The site on this target, an RNA-binding protein from Candidatus Thermoplasmatota, poses a mixed chemical problem. Aliphatic side chains from helix and strand lie among acidic and amide groups, so a binder has to cover greasy surface while accommodating the polar atoms around it. All structures here are predicted, and every binding outcome is computed from them rather than measured.

Target sequence: MALKRRHPVRHKDIAPVIEQLQETLGCTIAHQHRAESAEWEGQEVILLNGRLDIVMLEDQAFLALSGINKHRPTRRQVTVDRGAVPHVLNGADVMAPGITDADPAIQEGDLVWVRNPEGTGIAVGRALLSGPEMVAGSKGKAVKSLHHLGDDLWNLAQELKS

Starting nanobody (VHH) sequence: QVQLQESGGGLVQAGGSLRLSCAKSGRILMLSAMGWFRQAPGKEREFVAAIRSSGGRTNYADSVKGRFTILRDKGMNTAYLQMNSLEPEDTAVYYCAATHDARFTVSLVLFWGQGTQVTVSS

Predicted starting complex, target first:
């Protein structure tokens, strides 16, 4: 669970990925403060003001759930019904019948964030269907779960808050 | 500022070989892949090859499979494109690119090189 090679980085060096994530996710990511790079389980992570924010998931840079719930993205969301929430919190893939809404701009292969009916991020995953297909679908997997509240990456983020 | 610098382009006869290099002049955070696109006159840029930072997994356009090989050094500071069995249709400006998304599409490129001309004569 330990971070390796944790070190400060200049904001100009992180700005390109932050700008692309802001456009992708439709949010503002404040990066005028302390930025750090580190490695966790062989993957680069970025900490902003000592908090876990940016992670690498299946070779795509994205926000961790700690960053999603902090920065409140307006794009790439997938909303599940109440019945699906316990399964998603247990690390299950999201099935199309459990989806009530999805950002219509989502394409297959995109990283997406999964939210409960109240809008709170509960998982990050890889879209297996487009946004319209997720909503129209009556069966099958729609999102491959990669990160969820309570997993090891989430626990890392909680430990960094202390 | 990070810059990508291509080298190794030039004129070669059909059936010949060239090796392109792309060196980055600084650190790219969250670097997922490096690779090449190419653009022939009057055409859009098209994907050629990419190599991932993690694990070194490679991906190729169908038109170059079996003829081109992409390689990198350990630190992902330099990527190489070995181009064998060159055909006149390979004539293009070859652009190095870097992404934070391994899907390696034009819209996801963070940095572009300036391009190096490859000309394959018949």
């Amino acid at each position: 669970m330990a971070l390796k090679r944790r070190h400060p980085v200049r904001h100009k060096d992180i700005a390109p990925v932050i700008e692309q994530l802001q456009e992708t996710l439709g949010c503002t990511i404040a990066h005028q403060h302390r930025a750090e790079s580190a490695e966790w389980e062989g993957q680069e992570v970025i900490l902003l003001n000592g908090r876990l924010d940016i992670v690498m998931l299946e070779d795509q840079a994205f926000l961790a759930l700690s960053g999603i719930n902090k920065h409140r993205p307006t794009r790439r969301q997938v909303t599940v019904d109440r019945g699906a929430v316990p399964h998603v919190l247990n690390g299950a893939d999201v099935m199309a019948p459990g989806i009530t809404d999805a950002d219509p701009a989502i394409q297959e292969g995109d990283l997406v964030w999964v939210r409960n009916p109240e809008g709170t991020g509960i998982a990050v995953g890889r879209a297996l269907l487009s946004g319209p297909e997720m909503v129209a679908g009556s069966k099958g997997k729609a999102v491959k779960s990669l990160h969820h509240l309570g997993d090891d990456l989430w626990n890392l983020a909680q430990e960094l808050k202390s | 500022q990070v810059q990508l610098q291509e080298s190794g382009g030039g004129l070669v006869q059909a059936g010949g070989s060239l090796r392109l290099s792309c060196a980055k002049s600084g650190r790219i955070l969250m670097l997922s892949a490096m690779g090449w696109f190419r653009q022939a006159p009057g055409k859009e840029r098209e994907f050629v090859a990419a190599i991932r930072s993690s694990g070194g997994r490679t991906n190729y356009a169908d038109s170059v499979k079996g003829r081109f090989t992409i390689l990198r050094d350990k630190g992902m500071n330099t990527a190489y494109l070995q181009m064998n069995s060159l055909e006149p249709e390979d004539t293009a400006v070859y652009y190095c690119a870097a992404t934070h998304d391994a899907r390696f599409t034009v819209s996801l490129v963070l940095f572009w090189g300036q391009g190096t001309q490859v000309t394959v004569s018949s």

Numbering is sequential along each chain and follows no antibody scheme. In the starting model, the binder's CDR1 places L29 and M30 against the target's aliphatic residues, with R27 paired to target E44. R52 and S54 of CDR2 bond to the target's loop residue D59. CDR3 reaches from the helix bearing target P16, V17 and Q20 across to target D110. Each design mutates the template, meaning the best binder so far, and is compared with it.

## Design 1: M30Y/L31W

After M30Y/L31W in CDR1, the predicted affinity for the target is much lower. In the template, M30 nestles among target V17, E44, I46, I54, V55, M56 and A61, while L31 only grazes E44 and M56. The variant cannot be placed with confidence. A rigid aromatic ring may fit poorly where a flexible methionine lies, although the two mutations cannot be judged separately.

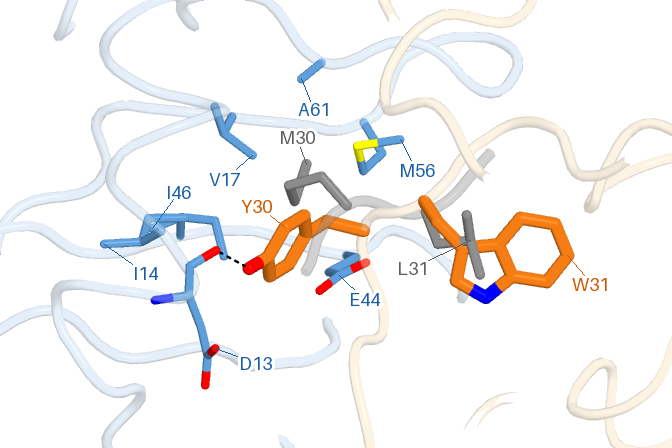
M30Y/L31W near target V17, E44, I46 and M56, with old side chains in gray, new ones in orange and target residues in blue. Throughout, dashed lines are the polar contacts of just the one model drawn; the discussion ignores those that don't recur across predictions.

## Design 2: M30D

The M30D variant is expected to bind the target far less avidly than the template. No reliable pose emerges, and here a single mutation is responsible. Aspartate is short and charged, so it presumably leaves the hydrophobic pocket underfilled and costs energy to desolvate, all beside the like charge of target E44.

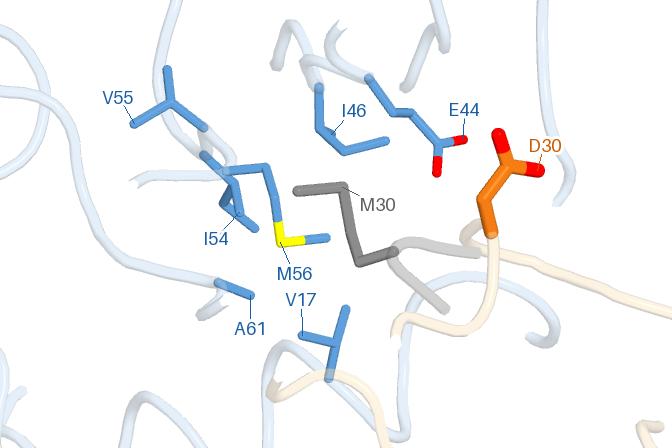
M30D laid onto the template's pose, among target V17, E44, I46, I54, V55, M56 and A61.

## Design 3: L29G/S54L

Relative to the template, L29G/S54L is predicted to bind much worse. Glycine removes the CDR1 side chain that rests on target V9, D13 and I14, and leucine removes the CDR2 hydroxyl that hydrogen-bonds to target D59. The model settles on no clear binding mode, and either loss could contribute.

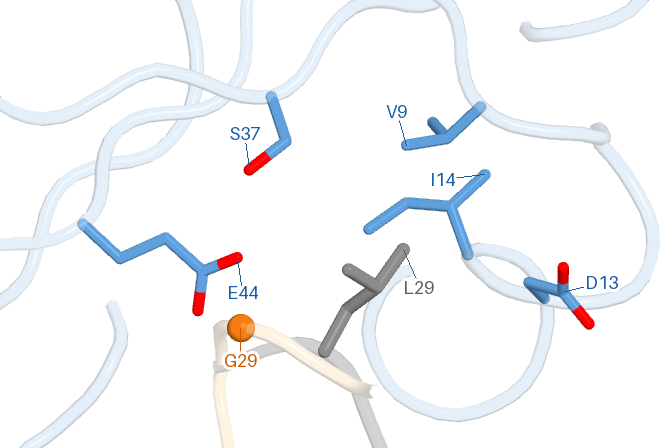
L29G laid onto the template's pose, near target V9, D13 and I14.

## Design 4: L29S/D101I

Per the model, L29S/D101I probably impairs recognition of the target severely. S29 trades the leucine's packing for a hydrogen bond to target E44, and I101 in CDR3 lies against target Q20 where the aspartate lay against Q60. Binder A102 picks up Q60 but loses its backbone bond to target D59. The R52 salt bridge to D59 and the R27 bond to target H7 also break. Both replacements of L29 give up hydrophobic bulk, which suggests that it matters, but neither is tested alone.

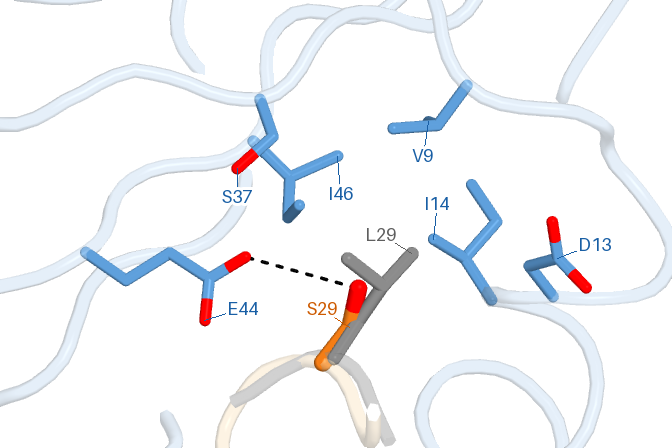
L29S near target V9, D13, I14 and E44.

## Design 5: A102S

After A102S, the computed affinity is about the same. This CDR3 residue bonds to target D59 backbone to backbone, which serine does as readily as alanine, and the added hydroxyl finds no partner. Binder F111 slips off target P16 at no evident net cost. The template keeps alanine.

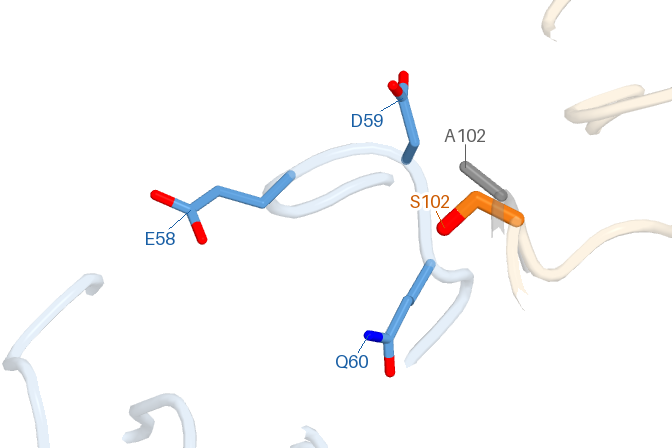
A102S beside target E58, D59 and Q60.

## Design 6: H100F

The H100F variant is expected to bind about as well as the template. The CDR3 histidine packs against target V17, Q20 and A61, with a hydrogen bond to Q20 and a backbone bond to A61. Phenylalanine gives up those bonds and covers P16, V17 and Q20 on the helix. Binder R27 moves from target S37 and E44 to D13, and A102 loses its bond to D59. Nonpolar contact appears to offset the polar losses, and the mutation is not adopted at this step.

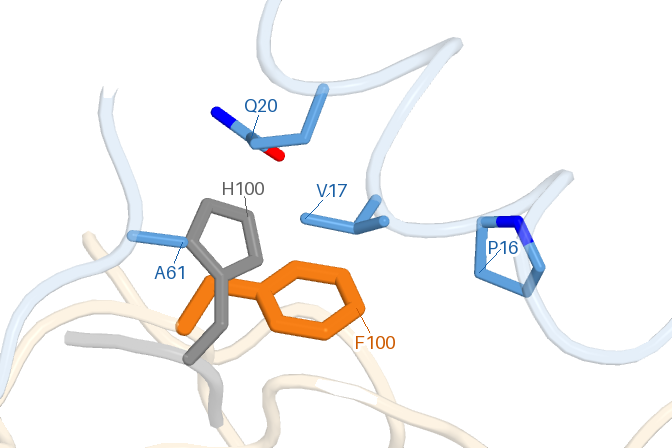
H100F with target P16, V17, Q20 and A61.

## Design 7: S54L/R103N

Relative to the template, S54L/R103N is predicted to bind far worse. Leucine again removes the hydrogen bond to target D59. In CDR3, neutral asparagine cannot replace the arginine's salt bridge to target D110, though it avoids the like charge of target R76. No dependable pose is found, and the effect cannot be divided between the two mutations.

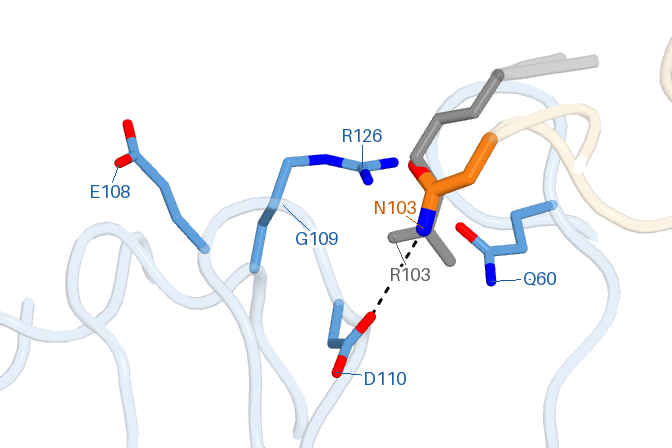
R103N near target Q60, E108, G109 and D110.

## Design 8: R27V/H100K

Per the model, R27V/H100K probably weakens recognition of the target greatly. Valine forfeits the arginine's hydrogen bonds to target H7 and S37 and its salt bridge to E44. Lysine puts a flexible, charged chain where a ring lay against target V17 and A61, plausibly a poor match for that surface. With the complex left uncertain and both mutations present, this remains an inference.

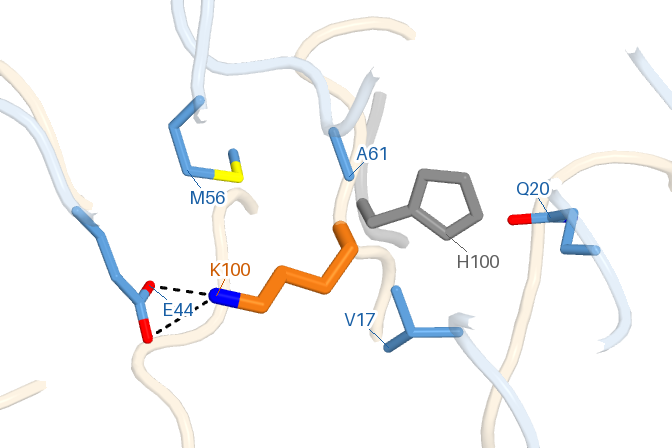
H100K near target V17, Q20 and A61.

## Design 9: S54H

After S54H, the predicted affinity is essentially unchanged. The serine's hydrogen bond to target D59 gives way to packing and a hydrogen bond with target Q43. This CDR2 position seems able to exchange one polar partner for another, so the bond to D59 is not itself essential. Serine stays in the template.

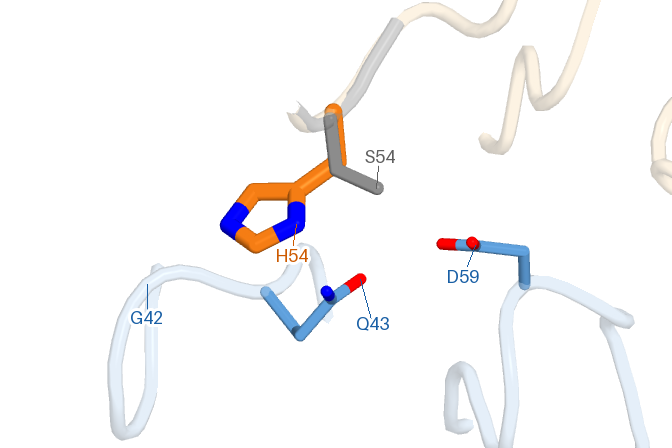
S54H with target G42, Q43 and D59.

## Design 10: L110V

The L110V variant is expected to bind the target more avidly than the template. The CDR3 leucine presses on target Q20, whereas the shorter valine only brushes P16 and Q20, and binder H100 no longer packs against target A61. These contacts do not explain the gain, though a smaller, β-branched residue might let the loop settle more easily beside the helix. L110V enters the template.

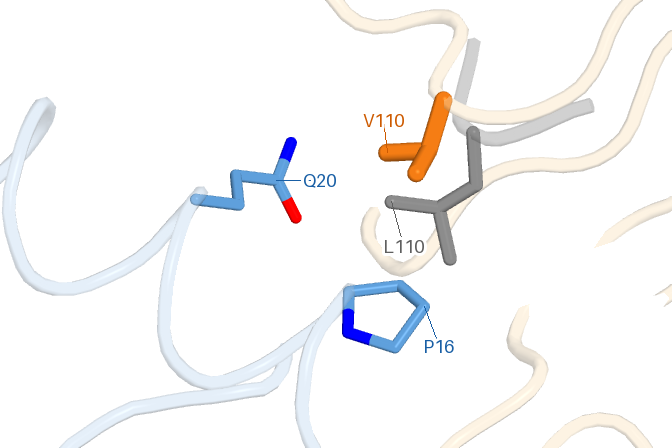
L110V beside target P16 and Q20.

## Design 11: H100R/R103K

Relative to the new template, H100R/R103K is predicted to bind worse. K103 keeps the salt bridge to target D110 and is clear of R76. R100 still touches target V17 and forms a backbone hydrogen bond to Q20, but loses the backbone pairing with A61. Binder A102 releases target D59 and F111 leaves P16, while R52 and S54 add contacts with D59. The losses suggest a less well seated CDR3, though neither mutation is isolated.

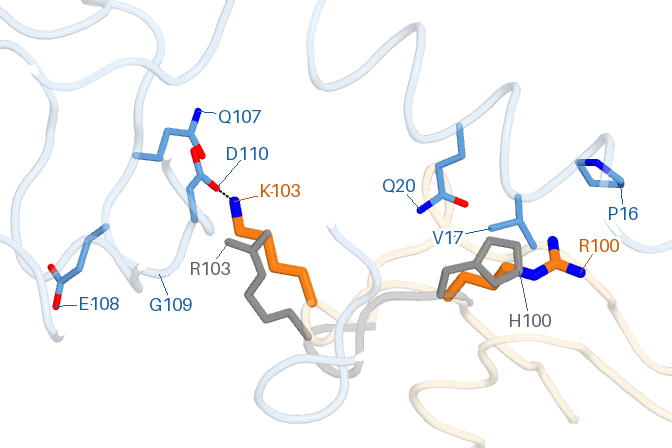
H100R/R103K near target P16, V17, Q20 and D110.

## Design 12: L31F/R103F

Per the model, L31F/R103F probably impairs recognition of the target sharply. F31 remains as peripheral to target E44 and M56 as the leucine is. F103 lies against target G109 but cannot pair with D110. Binder D101 gains a hydrogen bond to target Q60 and V110 packs on P16, evidently without compensating. The lost salt bridge is the most visible cause, although F31 could also disturb CDR1.

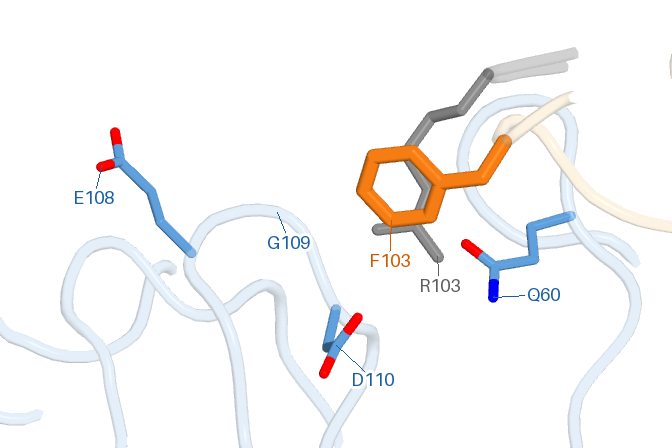
R103F near target Q60, E108, G109 and D110.

## Design 13: R27P/H100F

After R27P/H100F, the predicted affinity is higher. Proline abandons the arginine's polar contacts with target H7, S37 and E44 and rests on D13. Neighboring L29 gains a backbone bond to D13 and packing with target I46. F100 extends the ring's coverage to target P16, this time keeping the backbone bond to A61, and R103 gains contact with target G109.

Proline may hold CDR1 in a shape that suits the helix. H100F alone is neutral in design 6, but that design still has L110, so the gain cannot be assigned to proline alone. Both mutations are carried forward.

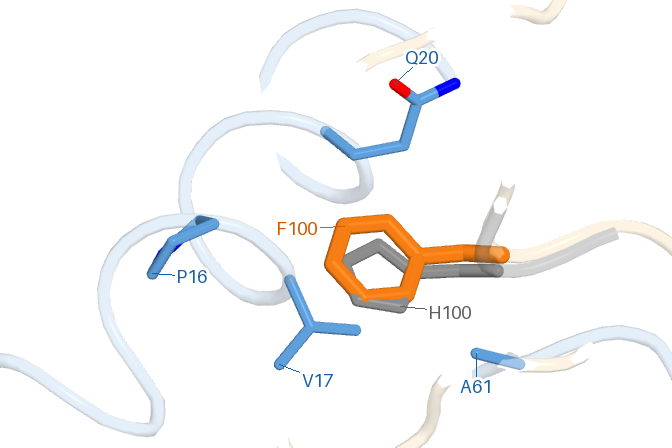
H100F against target P16, V17, Q20 and A61.

## Design 14: D101N/A102S

The D101N/A102S variant is predicted to bind less avidly than the template. Both CDR3 positions keep their contacts, N101 with target Q60 and S102 with D59, and R103 adds a hydrogen bond to target Q107. The losses appear in CDR1, where P27 leaves target D13 and L29 loses both its backbone bond to D13 and its packing on I14.

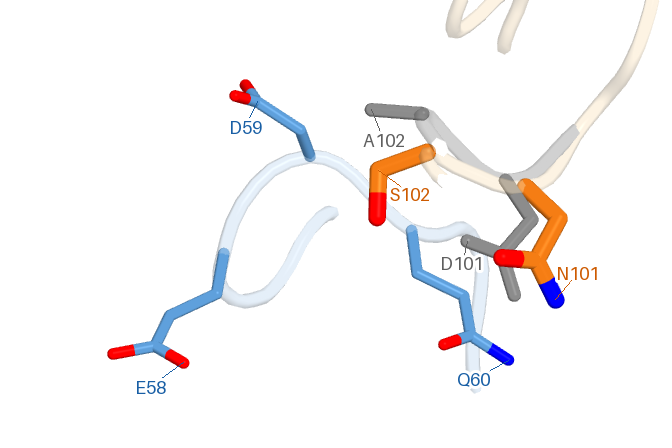
D101N/A102S beside target E58, D59 and Q60.

## Design 15: D101N

Relative to the template, D101N by itself is predicted to bind worse. Asparagine adds a hydrogen bond to target Q60 and binder R52 packs on D59, yet the same CDR1 contacts disappear as in design 14. D101N is therefore sufficient to account for that result. The aspartate's charge may help position the loops, but its local contacts do not show how. D101 is retained.

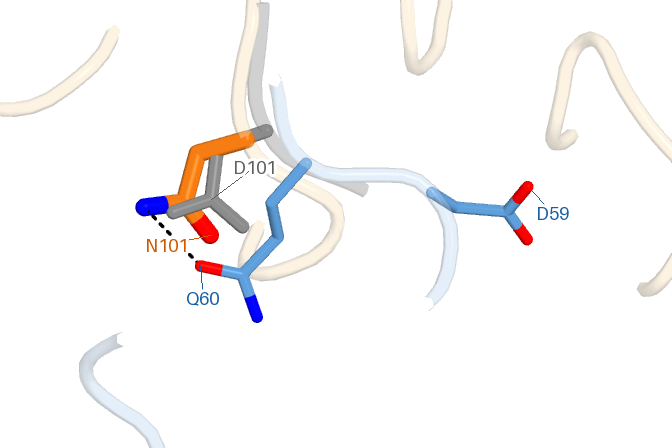
D101N beside target D59 and Q60.

## Design 16: S32A/T99A

Per the model, S32A/T99A probably enhances recognition of the target. In CDR1, A32 loses the serine's hydrogen bond to the backbone of target D59 and only skims M56 and D59. Position 99 in CDR3 makes no persistent target contact with either residue. Binder R52 gains packing on D59, R103 moves away from the like charge of target R126, and L29 loses its backbone bond to D13. The alanines may act indirectly through loop packing, and their contributions are unresolved. Both are kept.

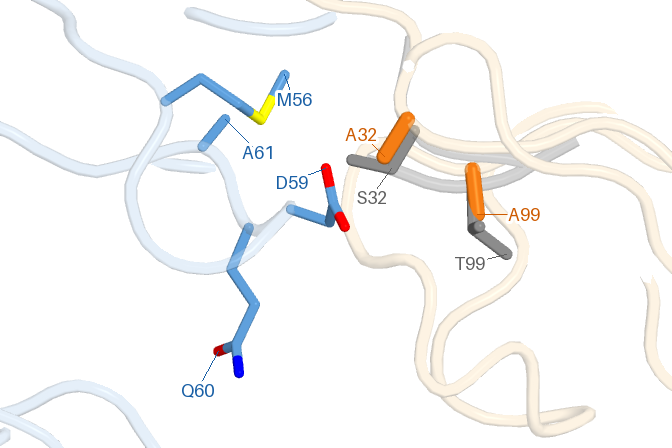
S32A/T99A near target M56, D59, Q60 and A61.

## The final design

The best design overall is design 16, which carries R27P/S32A/T99A/H100F/L110V. It is predicted to bind far better than the starting nanobody, and its interface is modelled with confidence.

Final sequence: QVQLQESGGGLVQAGGSLRLSCAKSGPILMLAAMGWFRQAPGKEREFVAAIRSSGGRTNYADSVKGRFTILRDKGMNTAYLQMNSLEPEDTAVYYCAAAFDARFTVSLVVFWGQGTQVTVSS

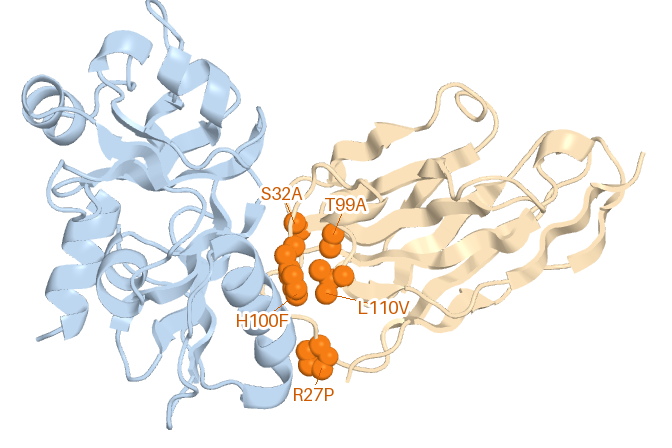
The final complex, with the target in pale blue, the binder in pale orange and side chains that differ from the start as orange spheres.

## What the target wants

The predictions favor a hydrophobic anchor in CDR1. Binder M30 fills the pocket formed by target V17, I46, I54, V55, M56 and A61 while its backbone bonds to E44, and L29 covers V9, D13 and I14. Along the helix, they favor proline at binder position 27 together with phenylalanine at 100, and valine over leucine at 110.

At the polar rim, the favored binder keeps R52 paired with target D59, R103 paired with target D110, and aspartate at 101 against target Q60. Backbone bonds from F100 to target A61 and from A102 to D59 hold CDR3 in place. Position 102 tolerates alanine or serine, position 54 tolerates serine or histidine, and alanines at 32 and 99 are favored as a pair.

The clearest mutations to avoid, each tested alone, are M30D and D101N. Evidence from paired mutations also cautions against a small residue at 29, aromatics at 30 or 31, leucine at 54, lysine or arginine at 100, and loss of the positive charge at 103. An added hydrogen bond is a poor guide here, since every predicted improvement comes from nonpolar replacements around an intact anchor and intact salt bridges to target D59 and D110.